Interviewer: The target is a MarR family protein from Rhodobacterales: MNNLNSIFQLRSVLLQMERDIGLDELSAIEKDILLAAHSLTANKNDVVASQQIRCHALVEAMAPASFHRALRSLLEQGFLERAGDSKAKSYVVRSDLINR

The starting minibinder is: SRIRRAIRLLKKLIKESGASSEVKAELISALDDFDSFISSPDSTDIDEFAEALAKLYRARRAFAKEDKESRKAIVAAVADLGFILEVFFRRSQ

Predicted starting complex, target first:
């Protein structure tokens, strides 16, 4: 009755707001990883394990090479920061760095 | 406001989903908690905003456990909206 139309309208509105805040410069894979990591945080500065992100519904279907490449790109761009030692890969989402 | 329109569309999709009534109600309630923030972002306390955001993500996690294909789109949209709300809050401070 209205599911496909409502889904498309919602996606259109969200895409416009993403452009307004600067997320449109990320690849689809990078955006999905960032949003998955962000959705796993309950509070600012919460630490998210790499495995939690990898198992997230937005991410789980990605090829491992694509996931690791995009994760590295997000770290290089500053959207994610490493939160722990080198053995336990975990991250903090830097939502305060996407302000333009 | 685009945020209000996004919330309205999202609530419609949640209501039409196959999730349990309790899970739907929790997610809709969490979205409704942002109405006053969207109206008066300058007046919203950081602790109030953080609590509303935490409630949203808890409700989203509960919704996601009832995993069906139609719910993946809703789950993704809530994550996107939560991130947008946080950016909007920071810009209003």
């Amino acid at each position: 009755m209205n599911n496909l139309n409502s889904i498309f309208q919602l996606r259109s509105v969200l895409l416009q707001m993403e452009r307004d805040i600067g997320l449109d410069e990320l690849s689809a894979i990078e955006k999905d990883i960032l949003l998955a990591a962000h959705s796993l945080t309950a509070n600012k500065n919460d630490v998210v394990a790499s495995q939690q992100i990898r198992c997230h519904a937005l991410v789980e279907a990605m090829a491992p090479a694509s996931f690791h490449r995009a994760l590295r790109s997000l770290l290089e761009q500053g959207f994610l920061e490493r939160a722990g030692d080198s053995k336990a890969k975990s991250y903090v989402v830097r939502s305060d760095l996407i302000n333009r | 406001s685009r945020i209000r329109r996004a919330i309205r569309l999202l609530k419609k999709l949640i209501k039409e989903s196959g999730a349990s009534s309790e899970v739907k109600a929790e997610l809709i309630s969490a979205l409704d908690d942002f109405d006053s923030f969207i109206s008066s972002p300058d007046s919203t306390d950081i602790d109030e905003f953080a609590e509303a955001l935490a409630k949203l993500y808890r409700a989203r996690r509960a919704f996601a456990k009832e995993d069906k294909e139609s719910r993946k789109a809703i789950v993704a949209a809530v994550a996107d909206l939560g991130f947008i709300l946080e950016v909007f809050f920071r810009r209003s401070q």

All structures and binding effects discussed here are computed predictions, not measurements.

Does Leu53→Arg/Ala73→Glu/Arg90→Glu make the binder less effective?

Designer: No, it is predicted to be more effective, and all three mutations carry forward. Arg90 sat beside the target's similarly charged Lys44. Glu90 forms a salt bridge there and hydrogen-bonds to target Ser95 and the Asp96 backbone, despite Asp96's negative charge. Arg53 gains a hydrogen bond to the target's Ala42 backbone, while Glu73 only grazes Ile7. The charge reversal plausibly helps, but its share isn't isolated.

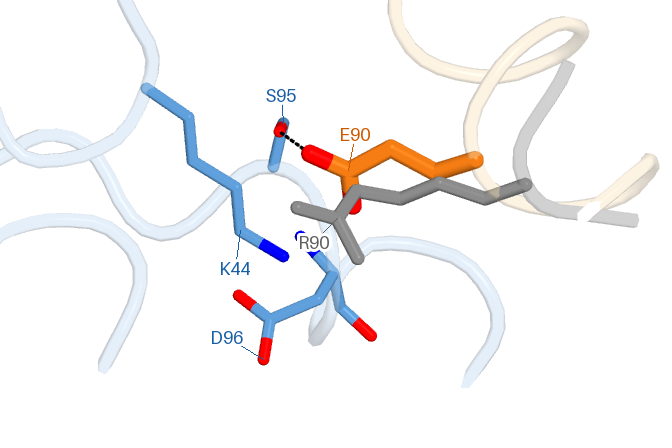
Arg90→Glu near target Lys44, Ser95 and Asp96, with the old side chain gray, the new one orange and target residues blue. Only one of the repeated predictions is pictured each time, with dashes for its possible hydrogen bonds; some don't hold up in repeat predictions, and the text doesn't count them.

Interviewer: Is the Phe83→Tyr variant a stronger binder?

Designer: Yes, it is modelled as stronger, and it stays. The ring still lies against target Ile21, Leu23, Leu34 and His38, and the added hydroxyl bonds to the Arg94 backbone. That probably outweighs binder Glu90 losing its hydrogen bond to target Ser95.

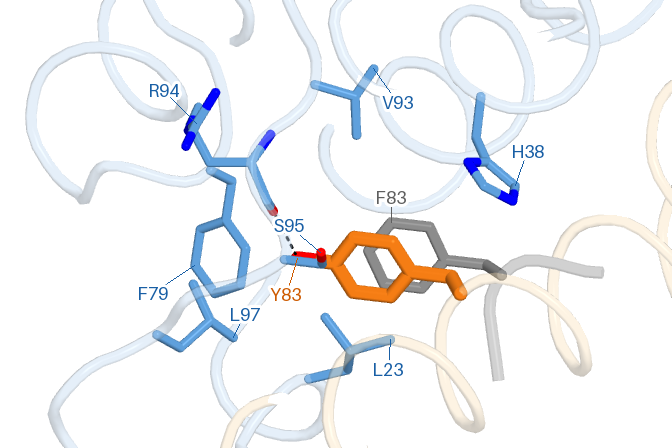
Phe83→Tyr among target Leu23, His38, Val93 and Arg94.

Interviewer: Would you label Lys12→Glu a gain, a loss or neutral?

Designer: Neutral, by prediction, so Lys12 remains. Its hydrogen bond to target Ser6 dwindles to a faint contact, suggesting that the bond matters little.

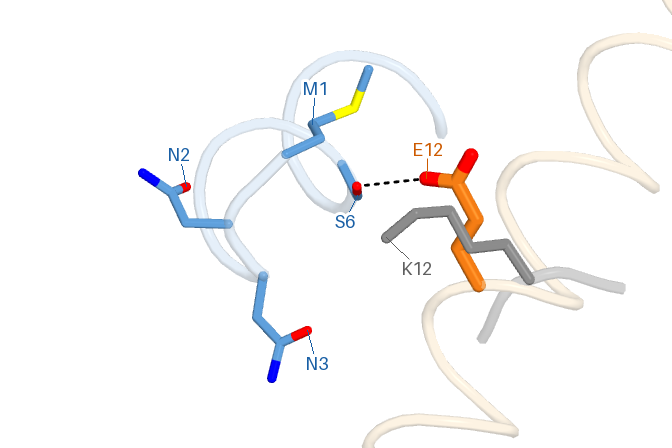
Lys12→Glu beside target Asn3 and Ser6.

Interviewer: What is the expected outcome of Arg53→Gln/Ala54→Ile/Tyr83→Val?

Designer: Probably greatly diminished binding, so none is kept. Neither Gln53 nor Ile54 holds a lasting contact. Val83 reaches only target Leu35, giving up tyrosine's broad packing and backbone bond, and the binder shifts. Emptying that pocket is a likely cause, though three residues change together.

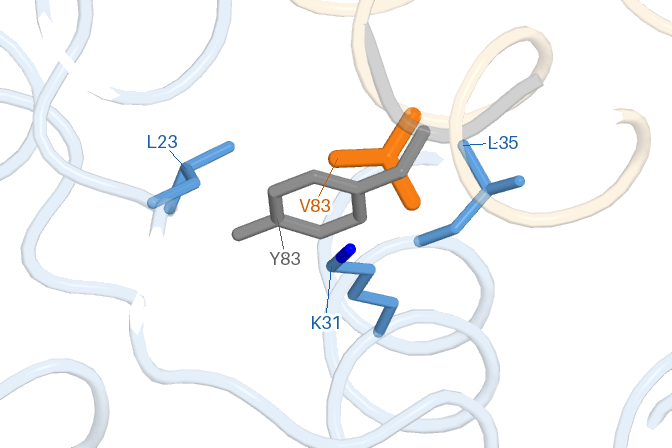
Tyr83→Val near target Leu23, Lys31 and Leu35, with the old binder overlaid on the new pose.

Interviewer: What does Arg53→Lys/Tyr57→Phe do to affinity?

Designer: It raises predicted affinity, giving the best design so far. In the preceding best, Arg53 lay near the target's positive Lys44; Lys53 instead hydrogen-bonds to His38 and Thr41. The ring at 57 keeps target His38 and trades Ala42 and Asn43 for Ser39. Either mutation could be responsible, and the gain comes despite binder Glu90 losing its salt bridge.

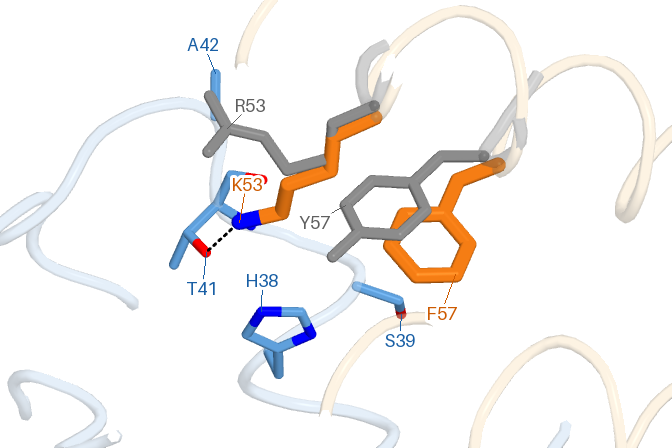
Arg53→Lys/Tyr57→Phe near target His38, Ser39, Thr41 and Ala42, with the old binder overlaid on the new pose.

Interviewer: Characterise the outcome of Arg2→Lys/Lys53→Arg/Arg91→Phe.

Designer: Improved binding is predicted, and all three carry forward. Lys2 preserves the salt bridge to target Asp20. Arg53 keeps lysine's bonds to target His38 and Thr41 and adds one to the Ala42 backbone. Position 91 exchanges target Ile21 for hydrophobic contact with Ile98. Since arginine at 53 has now both left and returned in improved designs, its merit over lysine is unclear.

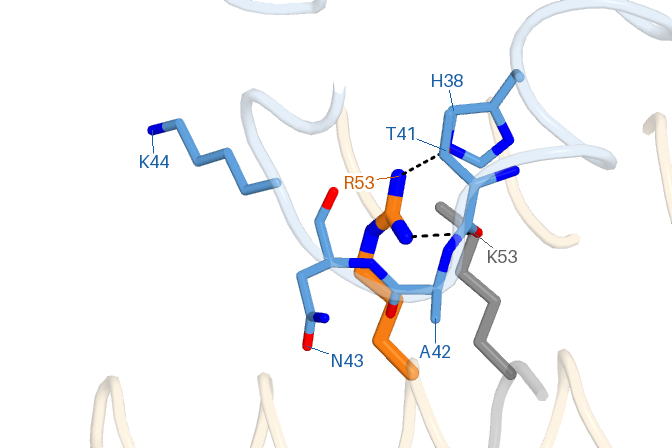
Lys53→Arg beside target His38, Thr41, Ala42 and Asn43.

Interviewer: Does Tyr83→Phe/Glu86→Tyr/Glu90→Arg render the binder less effective?

Designer: Yes, far less in the prediction, so they are dropped. Position 83 loses its bond to the target's Arg94 backbone, and 86 its bond to His38. Glu90, paired again with target Lys44 in the best design so far, gives way to an arginine that pairs with Asp96. That new bridge apparently cannot offset the combined losses.

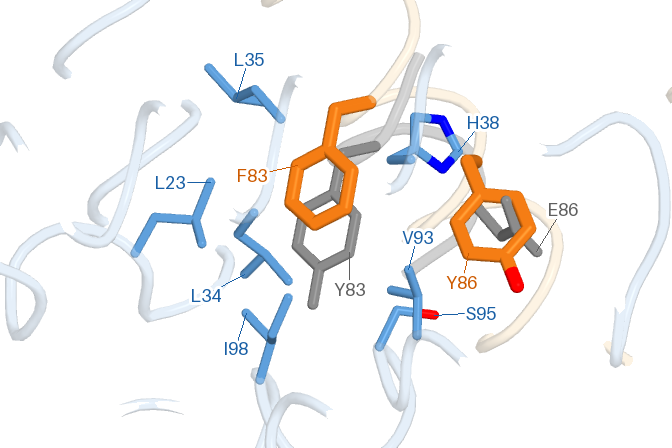
Tyr83→Phe/Glu86→Tyr among target Leu23, Leu34, His38 and Ser95.

Interviewer: Is the Ala79→Lys variant a stronger binder?

Designer: No, it is predicted to be much weaker, and Ala79 stays. Alanine lightly brushes target Leu35, His38 and Ser39. With lysine, the binder cannot be placed reliably, so I can only infer that a long, charged side chain doesn't fit there.

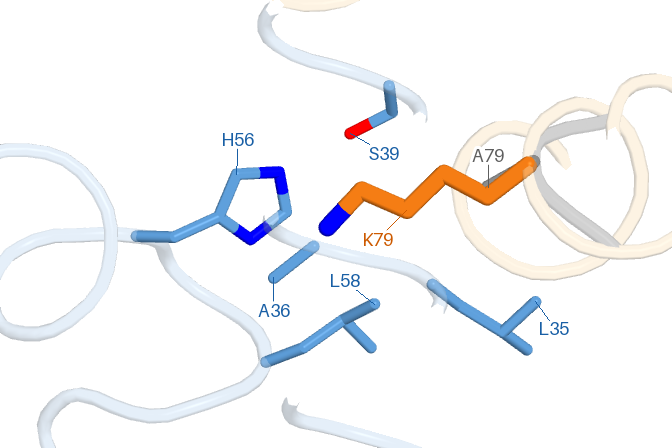
Ala79→Lys, overlaid on the earlier pose, near target Leu35 and Ser39.

Interviewer: Is Phe57→Tyr a gain, a loss or neutral?

Designer: A predicted loss, so Phe57 remains. The ring keeps target Thr41 and Ala42 but loses Leu40, and binder Glu73 loses a salt bridge to target Arg11. The hydroxyl finds no hydrogen bond on the target, so it may disturb the packing for no return.

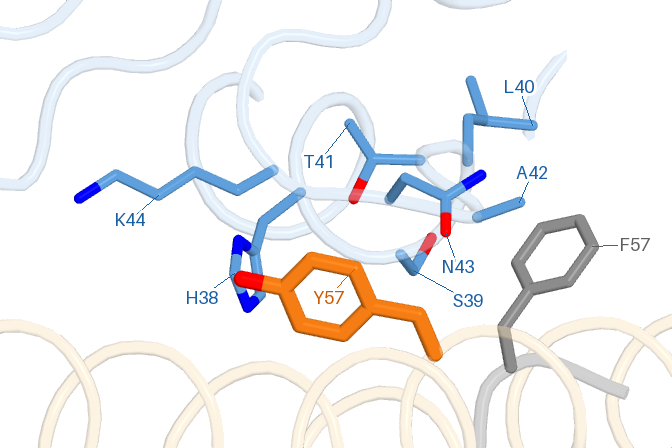
Phe57→Tyr beside target Leu40, Thr41 and Ala42.

Interviewer: What should we expect from Ala6→Glu/Arg53→Gln?

Designer: Sharply diminished binding is expected, and neither is kept. No dependable bound structure emerges. Glu6 could put a charge against the target's hydrophobic Leu10, Val13 and Met17, while Gln53 could forfeit arginine's hydrogen bonds. Their effects can't be separated.

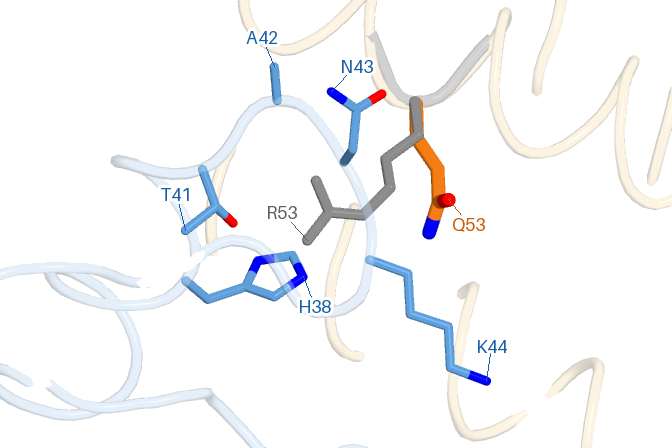
Arg53→Gln, overlaid on the earlier pose, near target His38, Thr41 and Ala42.

Interviewer: What does Phe88→Leu do to affinity?

Designer: Nothing meaningful; computed affinity holds steady, and Phe88 stays. Both side chains rest against target Ile21, so an aromatic ring seems unnecessary there.

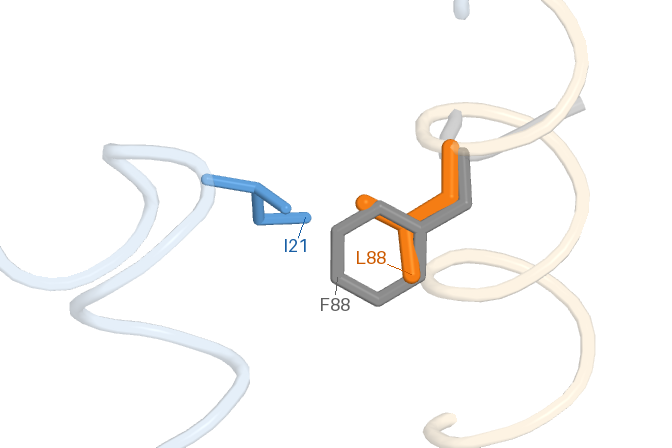
Phe88→Leu beside target Ile21.

Interviewer: Characterise the outcome of Leu13→Lys/Ala54→Asn/Ala79→Leu.

Designer: Severely impaired binding is predicted, so all are discarded. The binder's placement is uncertain. Lys13 puts a charge where leucine lay against target Asn3, Ser6 and Ile7, while Ala54 had only skimmed Ala42 and Asn43. Leu79 may crowd the target's helix, which would fit the lysine result without proving that size is the cause.

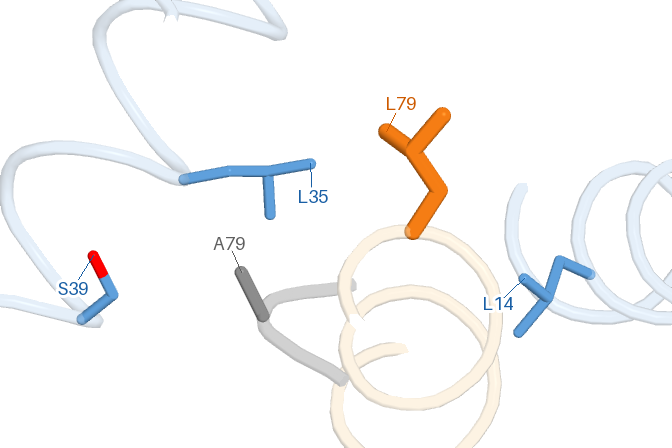
Ala79→Leu, overlaid on the earlier pose, near target Leu14, Leu35 and Ser39.

Interviewer: Does Glu73→Asn make the binder less effective?

Designer: No, it is modelled as about equally effective, and Glu73 remains. The salt bridge to target Arg11 gives way to contact with Ile7, so that bridge looks dispensable.

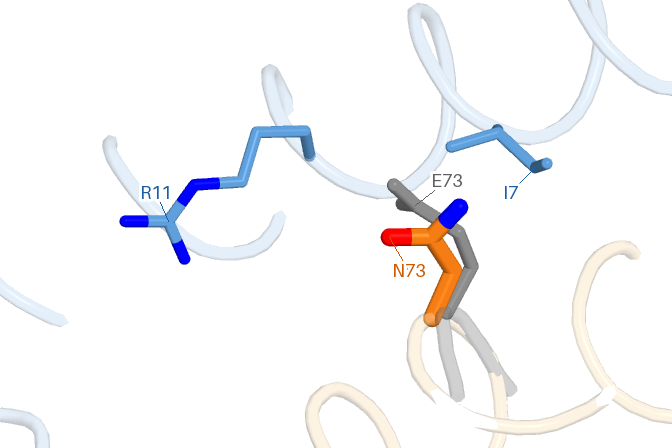
Glu73→Asn near target Ile7 and Arg11.

Interviewer: Is Leu10→Val/Lys12→Phe/Glu73→Ala a stronger binder?

Designer: No, it is predicted to bind about as well, and isn't adopted. Val10 still meets the target's Leu10, Phe12 leans on target Ser6 instead of hydrogen-bonding to it, and Ala73 gives up the salt bridge. Positions 12 and 73 again appear tolerant.

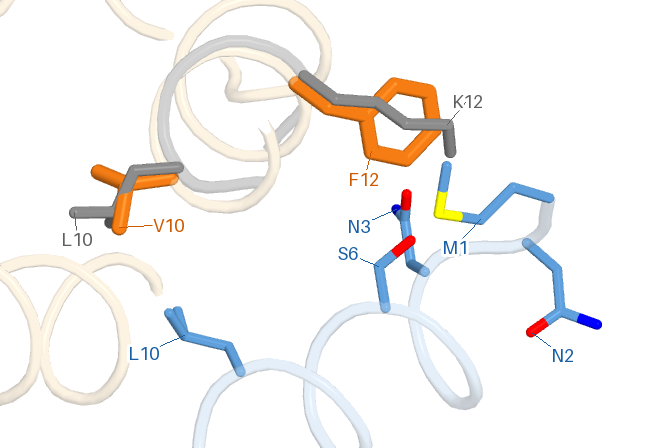
Leu10→Val/Lys12→Phe near target Asn3, Ser6 and Leu10.

Interviewer: Label Phe57→Lys/Tyr83→Phe/Glu90→Arg as gain, loss or neutral.

Designer: A large predicted loss, so none carries forward. Lys57 bonds to the target's Thr41 backbone but leaves Leu40 and Ala42. Phe83 fills the pocket without the backbone bond, and Arg90 bonds to target Ser95 but cannot form a salt bridge with Lys44. Both designs that revert 83 and 90 together fare badly, although each carries a third mutation.

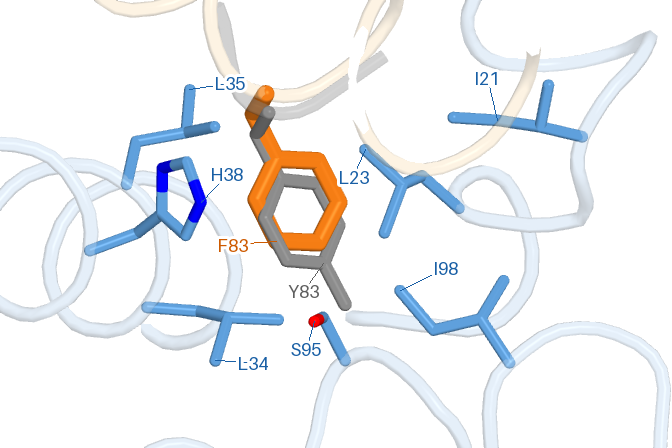
Tyr83→Phe among target Ile21, Leu23, Leu34 and His38.

Interviewer: What is the expected outcome of Glu16→Ile/Val87→Ile/Phe91→Tyr?

Designer: Much weaker binding is expected, and these are set aside. Ile16 sits more firmly on target Asn3, Ile87 keeps target Ile21 and Ser95 but loses Leu97, and Tyr91 still meets target Ile98. Binder Lys12 also loses its hydrogen bond. Such modest changes don't explain so large a drop.

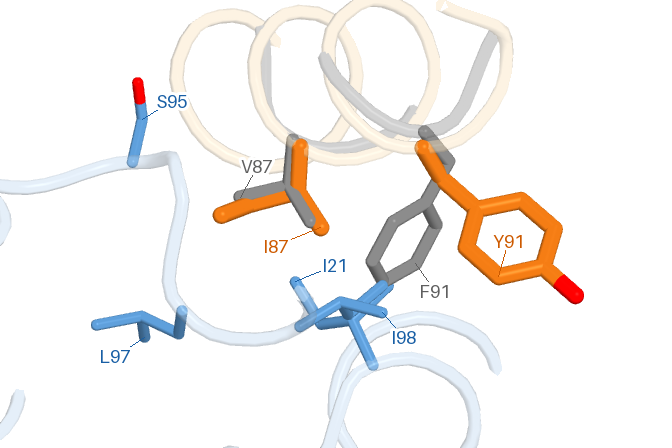
Val87→Ile/Phe91→Tyr near target Ile21, Ser95, Leu97 and Ile98.

Interviewer: Which design is best overall?

Designer: The one carrying Arg2→Lys/Leu53→Arg/Tyr57→Phe/Ala73→Glu/Phe83→Tyr/Arg90→Glu/Arg91→Phe. It is predicted to bind far better than the start, with a confidently modelled interface: SKIRRAIRLLKKLIKESGASSEVKAELISALDDFDSFISSPDSTDIDEFAEARAKLFRARRAFAKEDKESRKEIVAAVADLGYILEVFFEFSQ

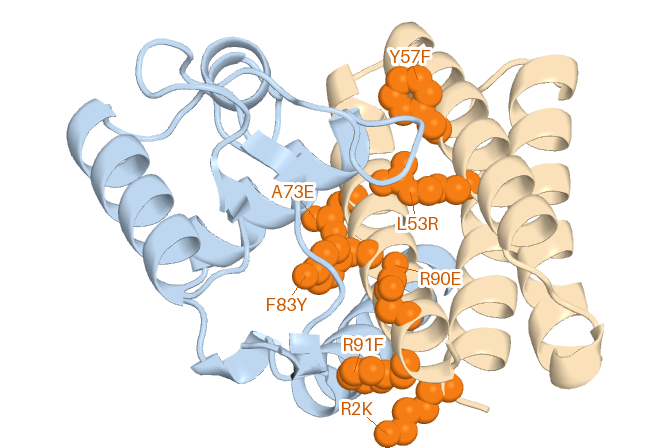
The final complex, with the target pale blue, the binder pale orange and side chains that differ from the start as orange spheres.

Interviewer: What does this target want from a binder?

Designer: The predictions favor hydrophobic packing from the binder's first and fourth helices, supported by well-placed polar groups. Single mutations make the clearest case for Tyr83, which fills a largely hydrophobic pocket and bonds to the target's Arg94 backbone, for Phe57 against the target's Leu40 to Ala42 loop, and for a small Ala79.

Combined mutations suggest arginine or lysine at 53 to bond with that loop, Glu86 facing target His38, and Glu90 facing target Lys44. Binder positions 12, 73 and 88 tolerate the substitutions tried. The predictions argue against long side chains at 79 and tyrosine at 57 and, less certainly, against shrinking 83, placing charges at 6 or 13, or putting arginine at 90.